# Side-chain changes in a minibinder against RutC family protein PH0854

How can a small protein grip a surface that is partly charged and partly greasy? The site on RutC family protein PH0854 from Simkania mixes acidic, polar and nonpolar side chains across helices and loops, and burying a polar group there means replacing its bonds to water. All structures and binding outcomes here were computed, and none was measured in an experiment.

Target sequence, possibly one domain of the protein: MSEIQFVETNEAAQPLGHYSQAVIHNGVVYVATQLGIVPSKPIVVGSIEEQTYAALSNVQAILHAAGSDLTKVLKITIYLSDIQLWEQVNTVYMQFFKDHKPARGVIPCGTFHKGFQIAIDTIASL

Starting 87-residue binder: QGYPPPFFIVAESEKDAKELYEELVKNKDKLKLGEISVAKNIILIIARSAKDEKDYEKVREALEKLVKENGYEPTKSGNTLYVRPKK

Predicted starting complex, target first:
Amino acid sequence: MSEIQFVETNEAAQPLGHYSQAVIHNGVVYVATQLGIVPSKPIVVGSIEEQTYAALSNVQAILHAAGSDLTKVLKITIYLSDIQLWEQVNTVYMQFFKDHKPARGVIPCGTFHKGFQIAIDTIASL
Amino acid sequence: QGYPPPFFIVAESEKDAKELYEELVKNKDKLKLGEISVAKNIILIIARSAKDEKDYEKVREALEKLVKENGYEPTKSGNTLYVRPKK
Repeated sequence: MSEIQFVETNEAAQPLGHYSQAVIHNGVVYVATQLGIVPSKPIVVGSIEEQTYAALSNVQAILHAAGSDLTKVLKITIYLSDIQLWEQVNTVYMQFFKDHKPARGVIPCGTFHKGFQIAIDTIASL
Repeated sequence: QGYPPPFFIVAESEKDAKELYEELVKNKDKLKLGEISVAKNIILIIARSAKDEKDYEKVREALEKLVKENGYEPTKSGNTLYVRPKK
């Protein structure tokens, strides 16, 4: 049984609580929910395009630090405060994933910390 | 730590976005922009050399000027410009 490995990087948003940016176990990377927080900058809720880009950039940076990348994403779940934002989100999303098509959920829900409109959960392989 | 946040231009149509994209590419070196891409009605612009808020303000102002000079009326929100053709 392999030990749980904890991922830490300054290239993504730092945790805002008692959690790791990701953990690795048995060749699987479990990435903590990412908001559109830009690392090392004041927290500002930008446009939905800015939030989506920042959230996916955090995911990408965390996967890189884990020894993975976006092409190894298995499941991605996108939580939205307003489903009408989906098309704008998807346009930015496709620029990150290009030809890779992970299993994907898109779930409408309430607003997030400080009024953020999107949160992204990711599971990837090594 | 990390790349600086990008700028977005969100046009009313894909046609408008493509027209502004072409103008941005022509002026890329003059405005000291990094990579510029367009998908549907959204242009993404990397300001790779911008290191502080003063640099970002200069880039925002330059983008706003370019948009206006090309016949569009911008409305700004942070690093995003929403653009519509002038009447």

In the starting model, the binder's strands lay against the target's Glu49, Glu50, Tyr53, Thr91 and Gln95, while its N-terminal loop reached Glu11 and Val38. Each mutant was made from the running best and compared with it.

## K40I

With K40I in place, predicted binding was far weaker than for the starting design, which was kept. The binder's loop residue Lys40 had formed a salt bridge with the target's Glu87. Isoleucine cannot pair with a carboxylate, which may explain the loss, although the mutant's placement was too uncertain to interpret.

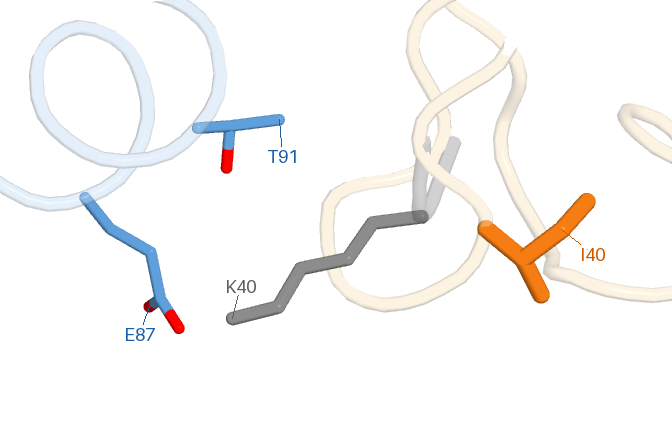
K40I laid onto the earlier design's pose near target Glu87 and Thr91, with the old side chain gray, the new one orange and target residues blue. These views use one predicted model apiece and draw its polar contacts as dashes; only those that persist from model to model count as bonds in the text.

## P4R and P6A

Once the P4R/P6A variant was adopted, the binder was predicted to bind more tightly, and this became the running best. In its N-terminal loop, Pro4 had lacked a steady contact, whereas Arg4 made a backbone hydrogen bond to the target's Tyr53. On strand 1, Ala6 packed against that tyrosine as Pro6 had.

Elsewhere, binder Tyr3 gained packing on target Val38, binder Ile46 on Tyr53, and binder Ser37 a hydrogen bond to target Gln95. Removing the prolines may have let the backbone settle, but neither change was tested alone.

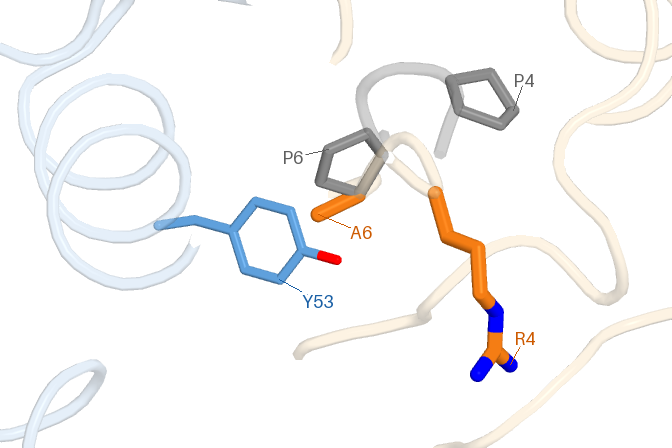
P4R and P6A beside target Tyr53.

## A39F

Once A39F was introduced, the predicted interaction weakened, and the change was dropped. Ala39, on binder strand 2, had packed against the target's Gln95; the phenyl ring lay on Thr91 and Met94 instead. That nonpolar contact apparently did not make up for leaving Gln95.

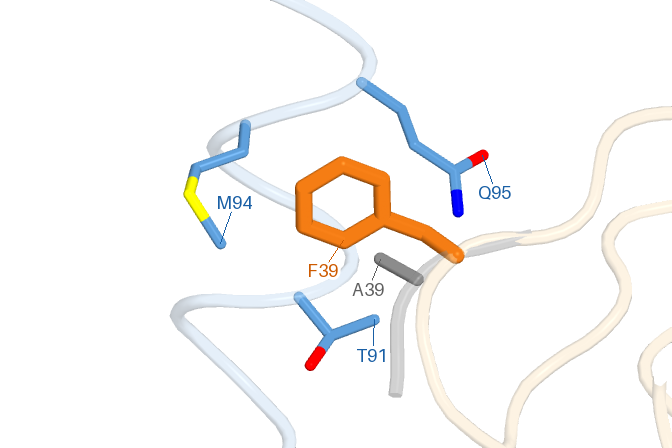
A39F with target Thr91, Met94 and Gln95.

## Y3P

With Y3P in place, computed binding fell far below the running best, so Tyr3 stayed. This binder loop residue had spread across the target's Val38, Pro39, Tyr53, Ala54 and Ser57. Proline touched only Pro39, suggesting that a broad ring was needed to cover this largely nonpolar patch.

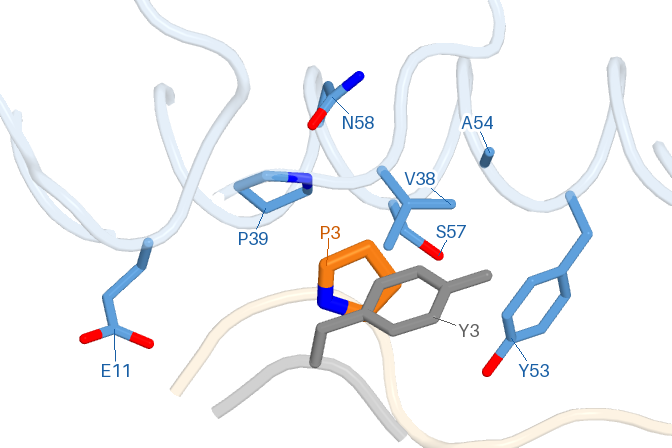
Y3P with the target patch around Val38, Pro39, Tyr53, Ala54 and Ser57.

## Q1V

Once the Q1V variant was adopted, modelled binding tightened, giving a new running best. The binder's terminal Gln1 had only grazed the target's Glu11, and valine brushed Glu11, Gln60, Ala61 and His64. Meanwhile, binder Leu44 and Ile46 lost their packing on target Gln95 and Tyr53, respectively. These contacts did not clearly explain the gain.

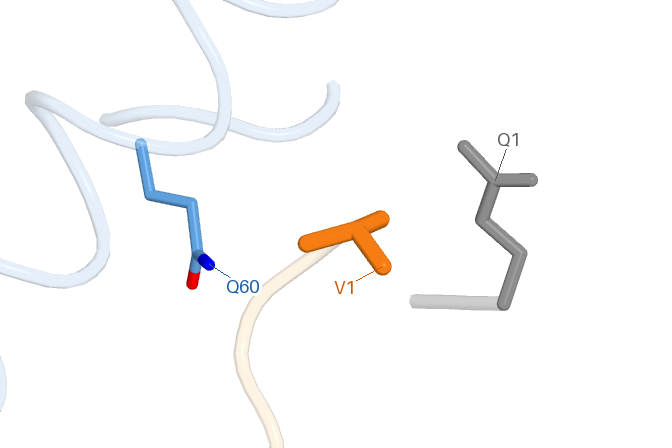
Q1V near target Gln60, with the old binder laid onto the new pose.

## F8W

Once F8W was introduced, the predicted interaction weakened sharply, and Phe8 was retained. From binder strand 1, it had packed on the target's Glu49, Glu50 and Tyr53. Tryptophan traded Glu50 for Val92, while binder Ala39 came off target Gln95 and binder Leu44 off Tyr53. The larger ring probably disturbed the seating of neighboring strands.

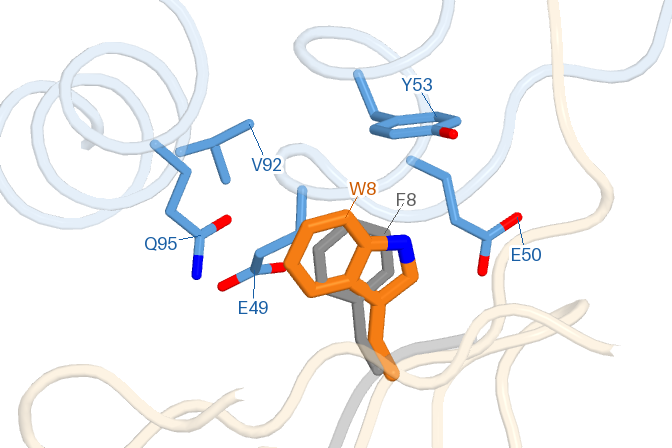
F8W among target Glu49, Glu50, Tyr53, Val92 and Gln95.

## Y56P

With Y56P in place, predicted binding was weaker than for the running best, and the mutant was set aside. Tyr56, in binder helix 2, had only skimmed the target's Lys41, and proline held no steady contact. Binder Phe8 and Ile46 gained packing on target Val92 and Tyr53, respectively, but binder Thr80 stopped packing on target Ser47. Proline lacks the backbone NH that helices rely on, so the cost may have arisen within the binder's fold.

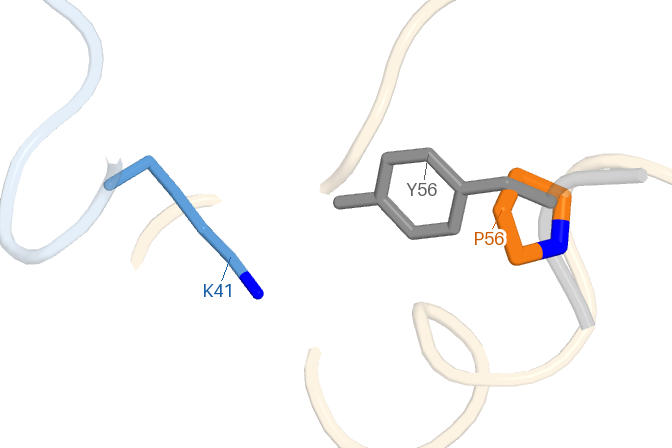
Y56P near target Lys41.

## G2R and I42Y

Once the G2R/I42Y variant was adopted, the binder was predicted to bind far more loosely, and neither change was kept. Its loop residue Arg2, like the glycine, hardly reached the target's Glu11. On strand 3, Tyr42 kept isoleucine's packing on target Glu49 and Thr91 and added Gln88.

Binder Phe8 gained target Val92, and binder Leu44 replaced Ala39 against target Gln95. Crowding by the tyrosine was plausible, but could not be separated from the loss of a flexible glycine.

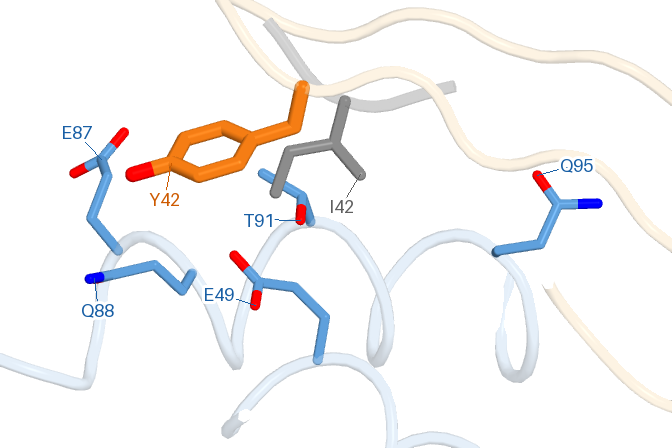
I42Y with target Glu49, Glu87, Gln88, Thr91 and Gln95.

## V10Y

Once V10Y was introduced, the computed interaction weakened greatly, so Val10 remained. Both side chains packed on the target's Glu49 from binder strand 1. With tyrosine, however, binder Ile42 lost Glu49 and binder Thr80 lost its packing on target Ser47, although binder Leu44 gained target Gln95. The ring seemed to displace its neighbors without finding a new partner.

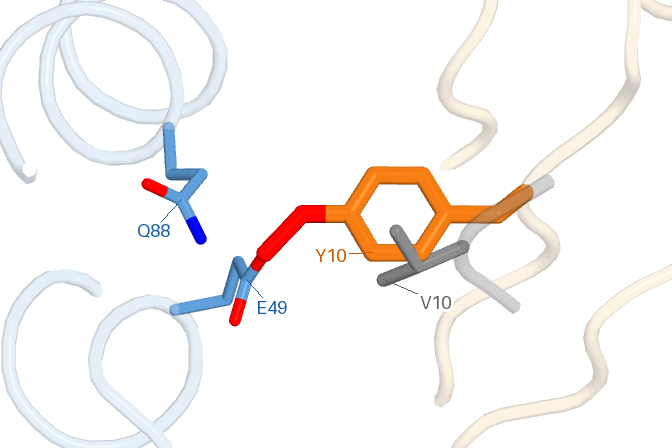
V10Y beside target Glu49 and Gln88.

## G2E and V10K

With G2E and V10K in place, predicted binding was weaker than for the running best, and both were discarded. Binder Glu2 made a backbone hydrogen bond to the target's Glu11, which glycine had scarcely touched. Binder Lys10 kept valine's packing on target Glu49, added a salt bridge to it and hydrogen-bonded to Gln88.

The added bonds did not explain the decline. Repulsion between Glu2 and Glu11 was one possibility, and the loss of a strand-favoring valine another.

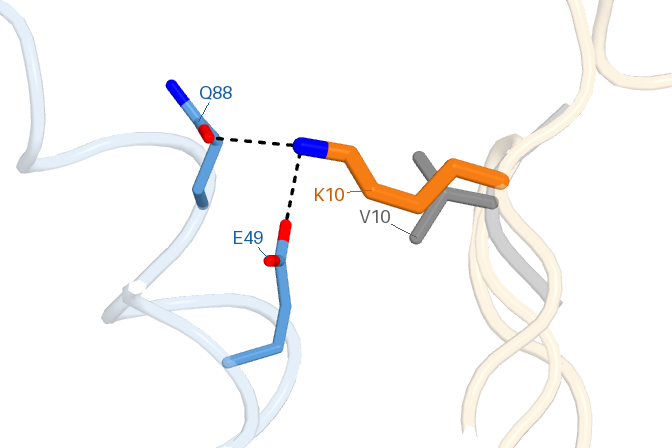
V10K with target Glu49 and Gln88.

## R4E and A6L

Once the R4E/A6L variant was adopted, modelled binding became much looser, and the pair was dropped. Binder Glu4 lost arginine's backbone hydrogen bond to the target's Tyr53, while Leu6 still packed on that ring. Binder Tyr82 gained packing and a hydrogen bond with target Glu49, but binder Tyr3, Ser37 and Ile42 lost target Ala54, Gln95 and Glu49, respectively. Either negative charge near an acidic site or extra bulk against Tyr53 could have been responsible.

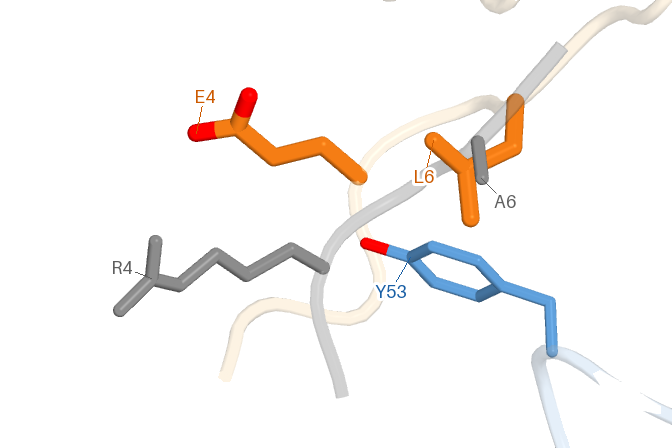
R4E and A6L beside target Tyr53.

## A39I

Once A39I was introduced, the predicted interaction persisted about unaltered, and the running best kept Ala39. Isoleucine reached the target's Thr91 and Met94, as phenylalanine had, but also preserved alanine's contact with Gln95, where binder Leu44 now joined it. This suggested that extra bulk was tolerated, without benefit, when Gln95 stayed in contact.

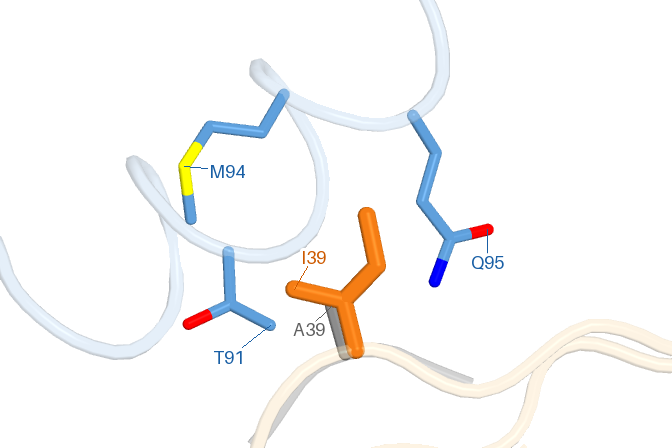
A39I with target Thr91, Met94 and Gln95.

## L44H

With L44H in place, computed binding was weaker than for the running best, so Leu44 stayed. From binder strand 3, it had packed on the target's Tyr53. Histidine instead packed against and hydrogen-bonded to Gln95, and binder Ala39 shifted from Gln95 to target Thr91. The polar contact was apparently a poor trade for nonpolar cover on the tyrosine.

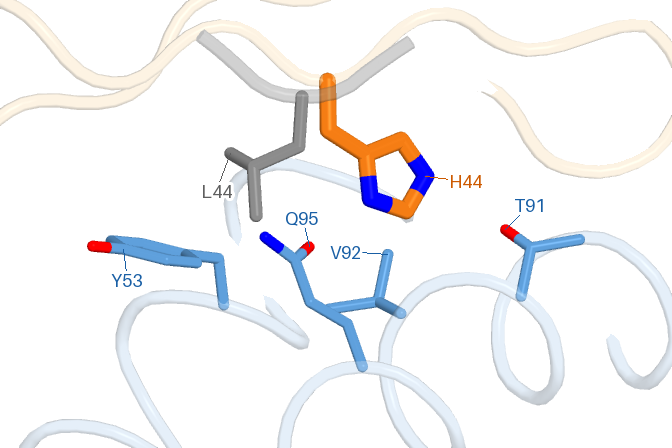
L44H among target Tyr53, Thr91, Val92 and Gln95.

## F8M and Y56S

Once the F8M/Y56S variant was adopted, the binder was predicted to bind far more loosely, and neither change went forward. No reliable pose emerged. Flexible methionine had replaced the binder ring lying on target Glu49, Glu50 and Tyr53, and serine had replaced the helix tyrosine near target Lys41. Losing Phe8 seemed the likelier cause, though it was not isolated.

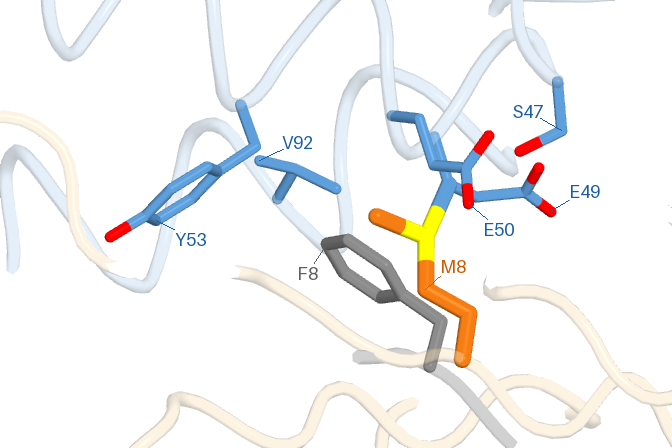
F8M with target Ser47, Glu49, Glu50, Tyr53 and Val92.

## Y82R

Once Y82R was introduced, the predicted interaction strengthened, and the mutant became the running best. Tyr82, on binder strand 5, had made only glancing contact with the target's Ser47 and Glu49. Arginine formed a salt bridge with Glu49. Its long, positive side chain probably supplied a charge partner without upsetting the packing around that glutamate.

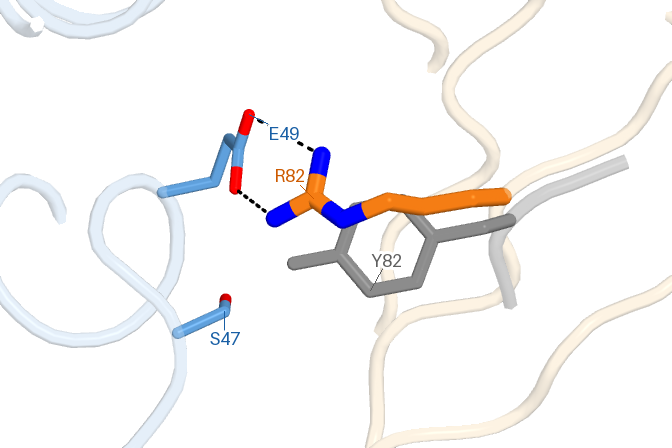
Y82R beside target Ser47 and Glu49.

## I46F

With I46F in place, predicted binding was weaker than for the running best, and Ile46 was kept. On binder strand 3, isoleucine had just brushed the target's Tyr53. Phenylalanine packed against it, but binder Leu44 moved from Tyr53 to target Gln95. As with L44H, taking leucine off that ring appeared costly.

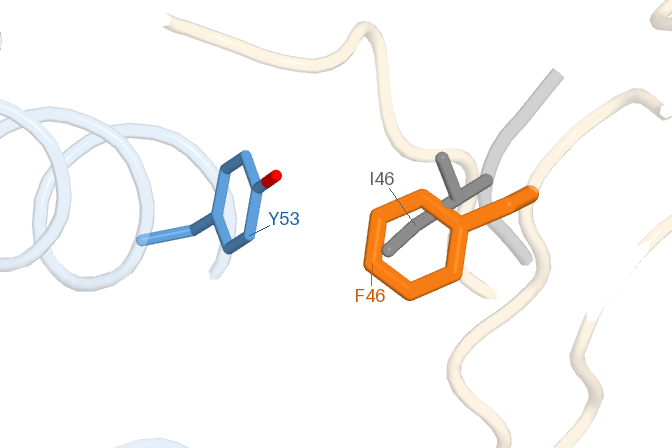
I46F beside target Tyr53.

## V1I

Once the V1I variant was adopted, the binder was predicted to bind about as before, so Val1 remained. In the running best, this terminal valine packed on the target's His64; isoleucine packed on Gln60 instead. The larger side chain seemed merely to exchange one peripheral contact for another.

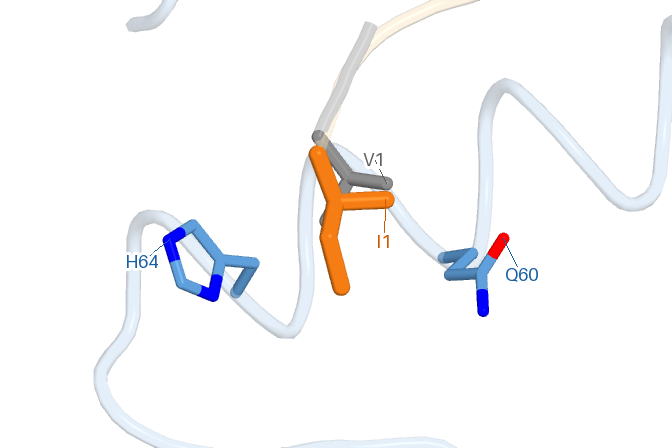
V1I with target Gln60 and His64.

## What the target wants from a binder

The best design carried Q1V, P4R, P6A and Y82R. Its predicted binding was far stronger than the starting design's, and its interface was modelled with confidence.

Final sequence: VGYRPAFFIVAESEKDAKELYEELVKNKDKLKLGEISVAKNIILIIARSAKDEKDYEKVREALEKLVKENGYEPTKSGNTLRVRPKK

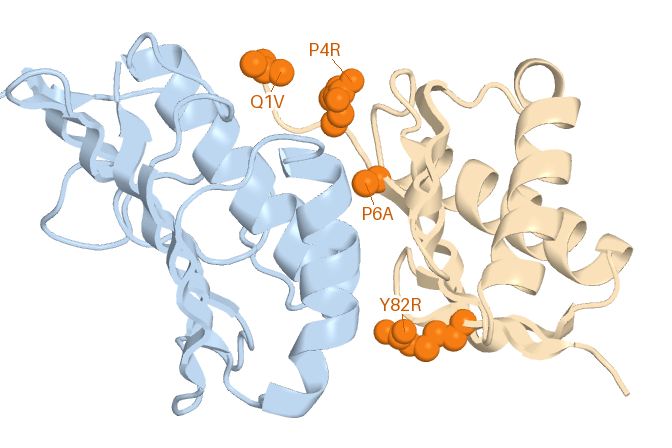
The final complex, with the target pale blue, the binder pale orange and side chains that differ from the start as orange spheres.

The predictions favored surrounding the target's Tyr53 with the binder's aromatic Tyr3 and Phe8, small Ala6 and aliphatic Leu44, plus a backbone hydrogen bond from Arg4. Positions 4 and 6 were supported only as a pair. Tyr3 also covered the neighboring nonpolar patch, and a branched nonpolar residue suited position 1.

At the target's Glu49, they favored compact packing from binder Val10 and Ile42 and a positive charge from Arg82. Binder Lys40 was also worth keeping, though its bridge to target Glu87 was not among the final model's contacts. Target Gln95 was met by binder Ser37 and by alanine or isoleucine at position 39. Binder Asn79 and Thr80 hydrogen-bonded to target Glu50, and Thr80 also to Ser47, but neither was varied.

The predictions disfavored proline at binder positions 3 and 56, histidine at 44, and bulkier aromatic side chains at 8, 10, 39 and 46. New contacts generally did not pay when they displaced existing packing on the target's Tyr53, Glu49 or Gln95.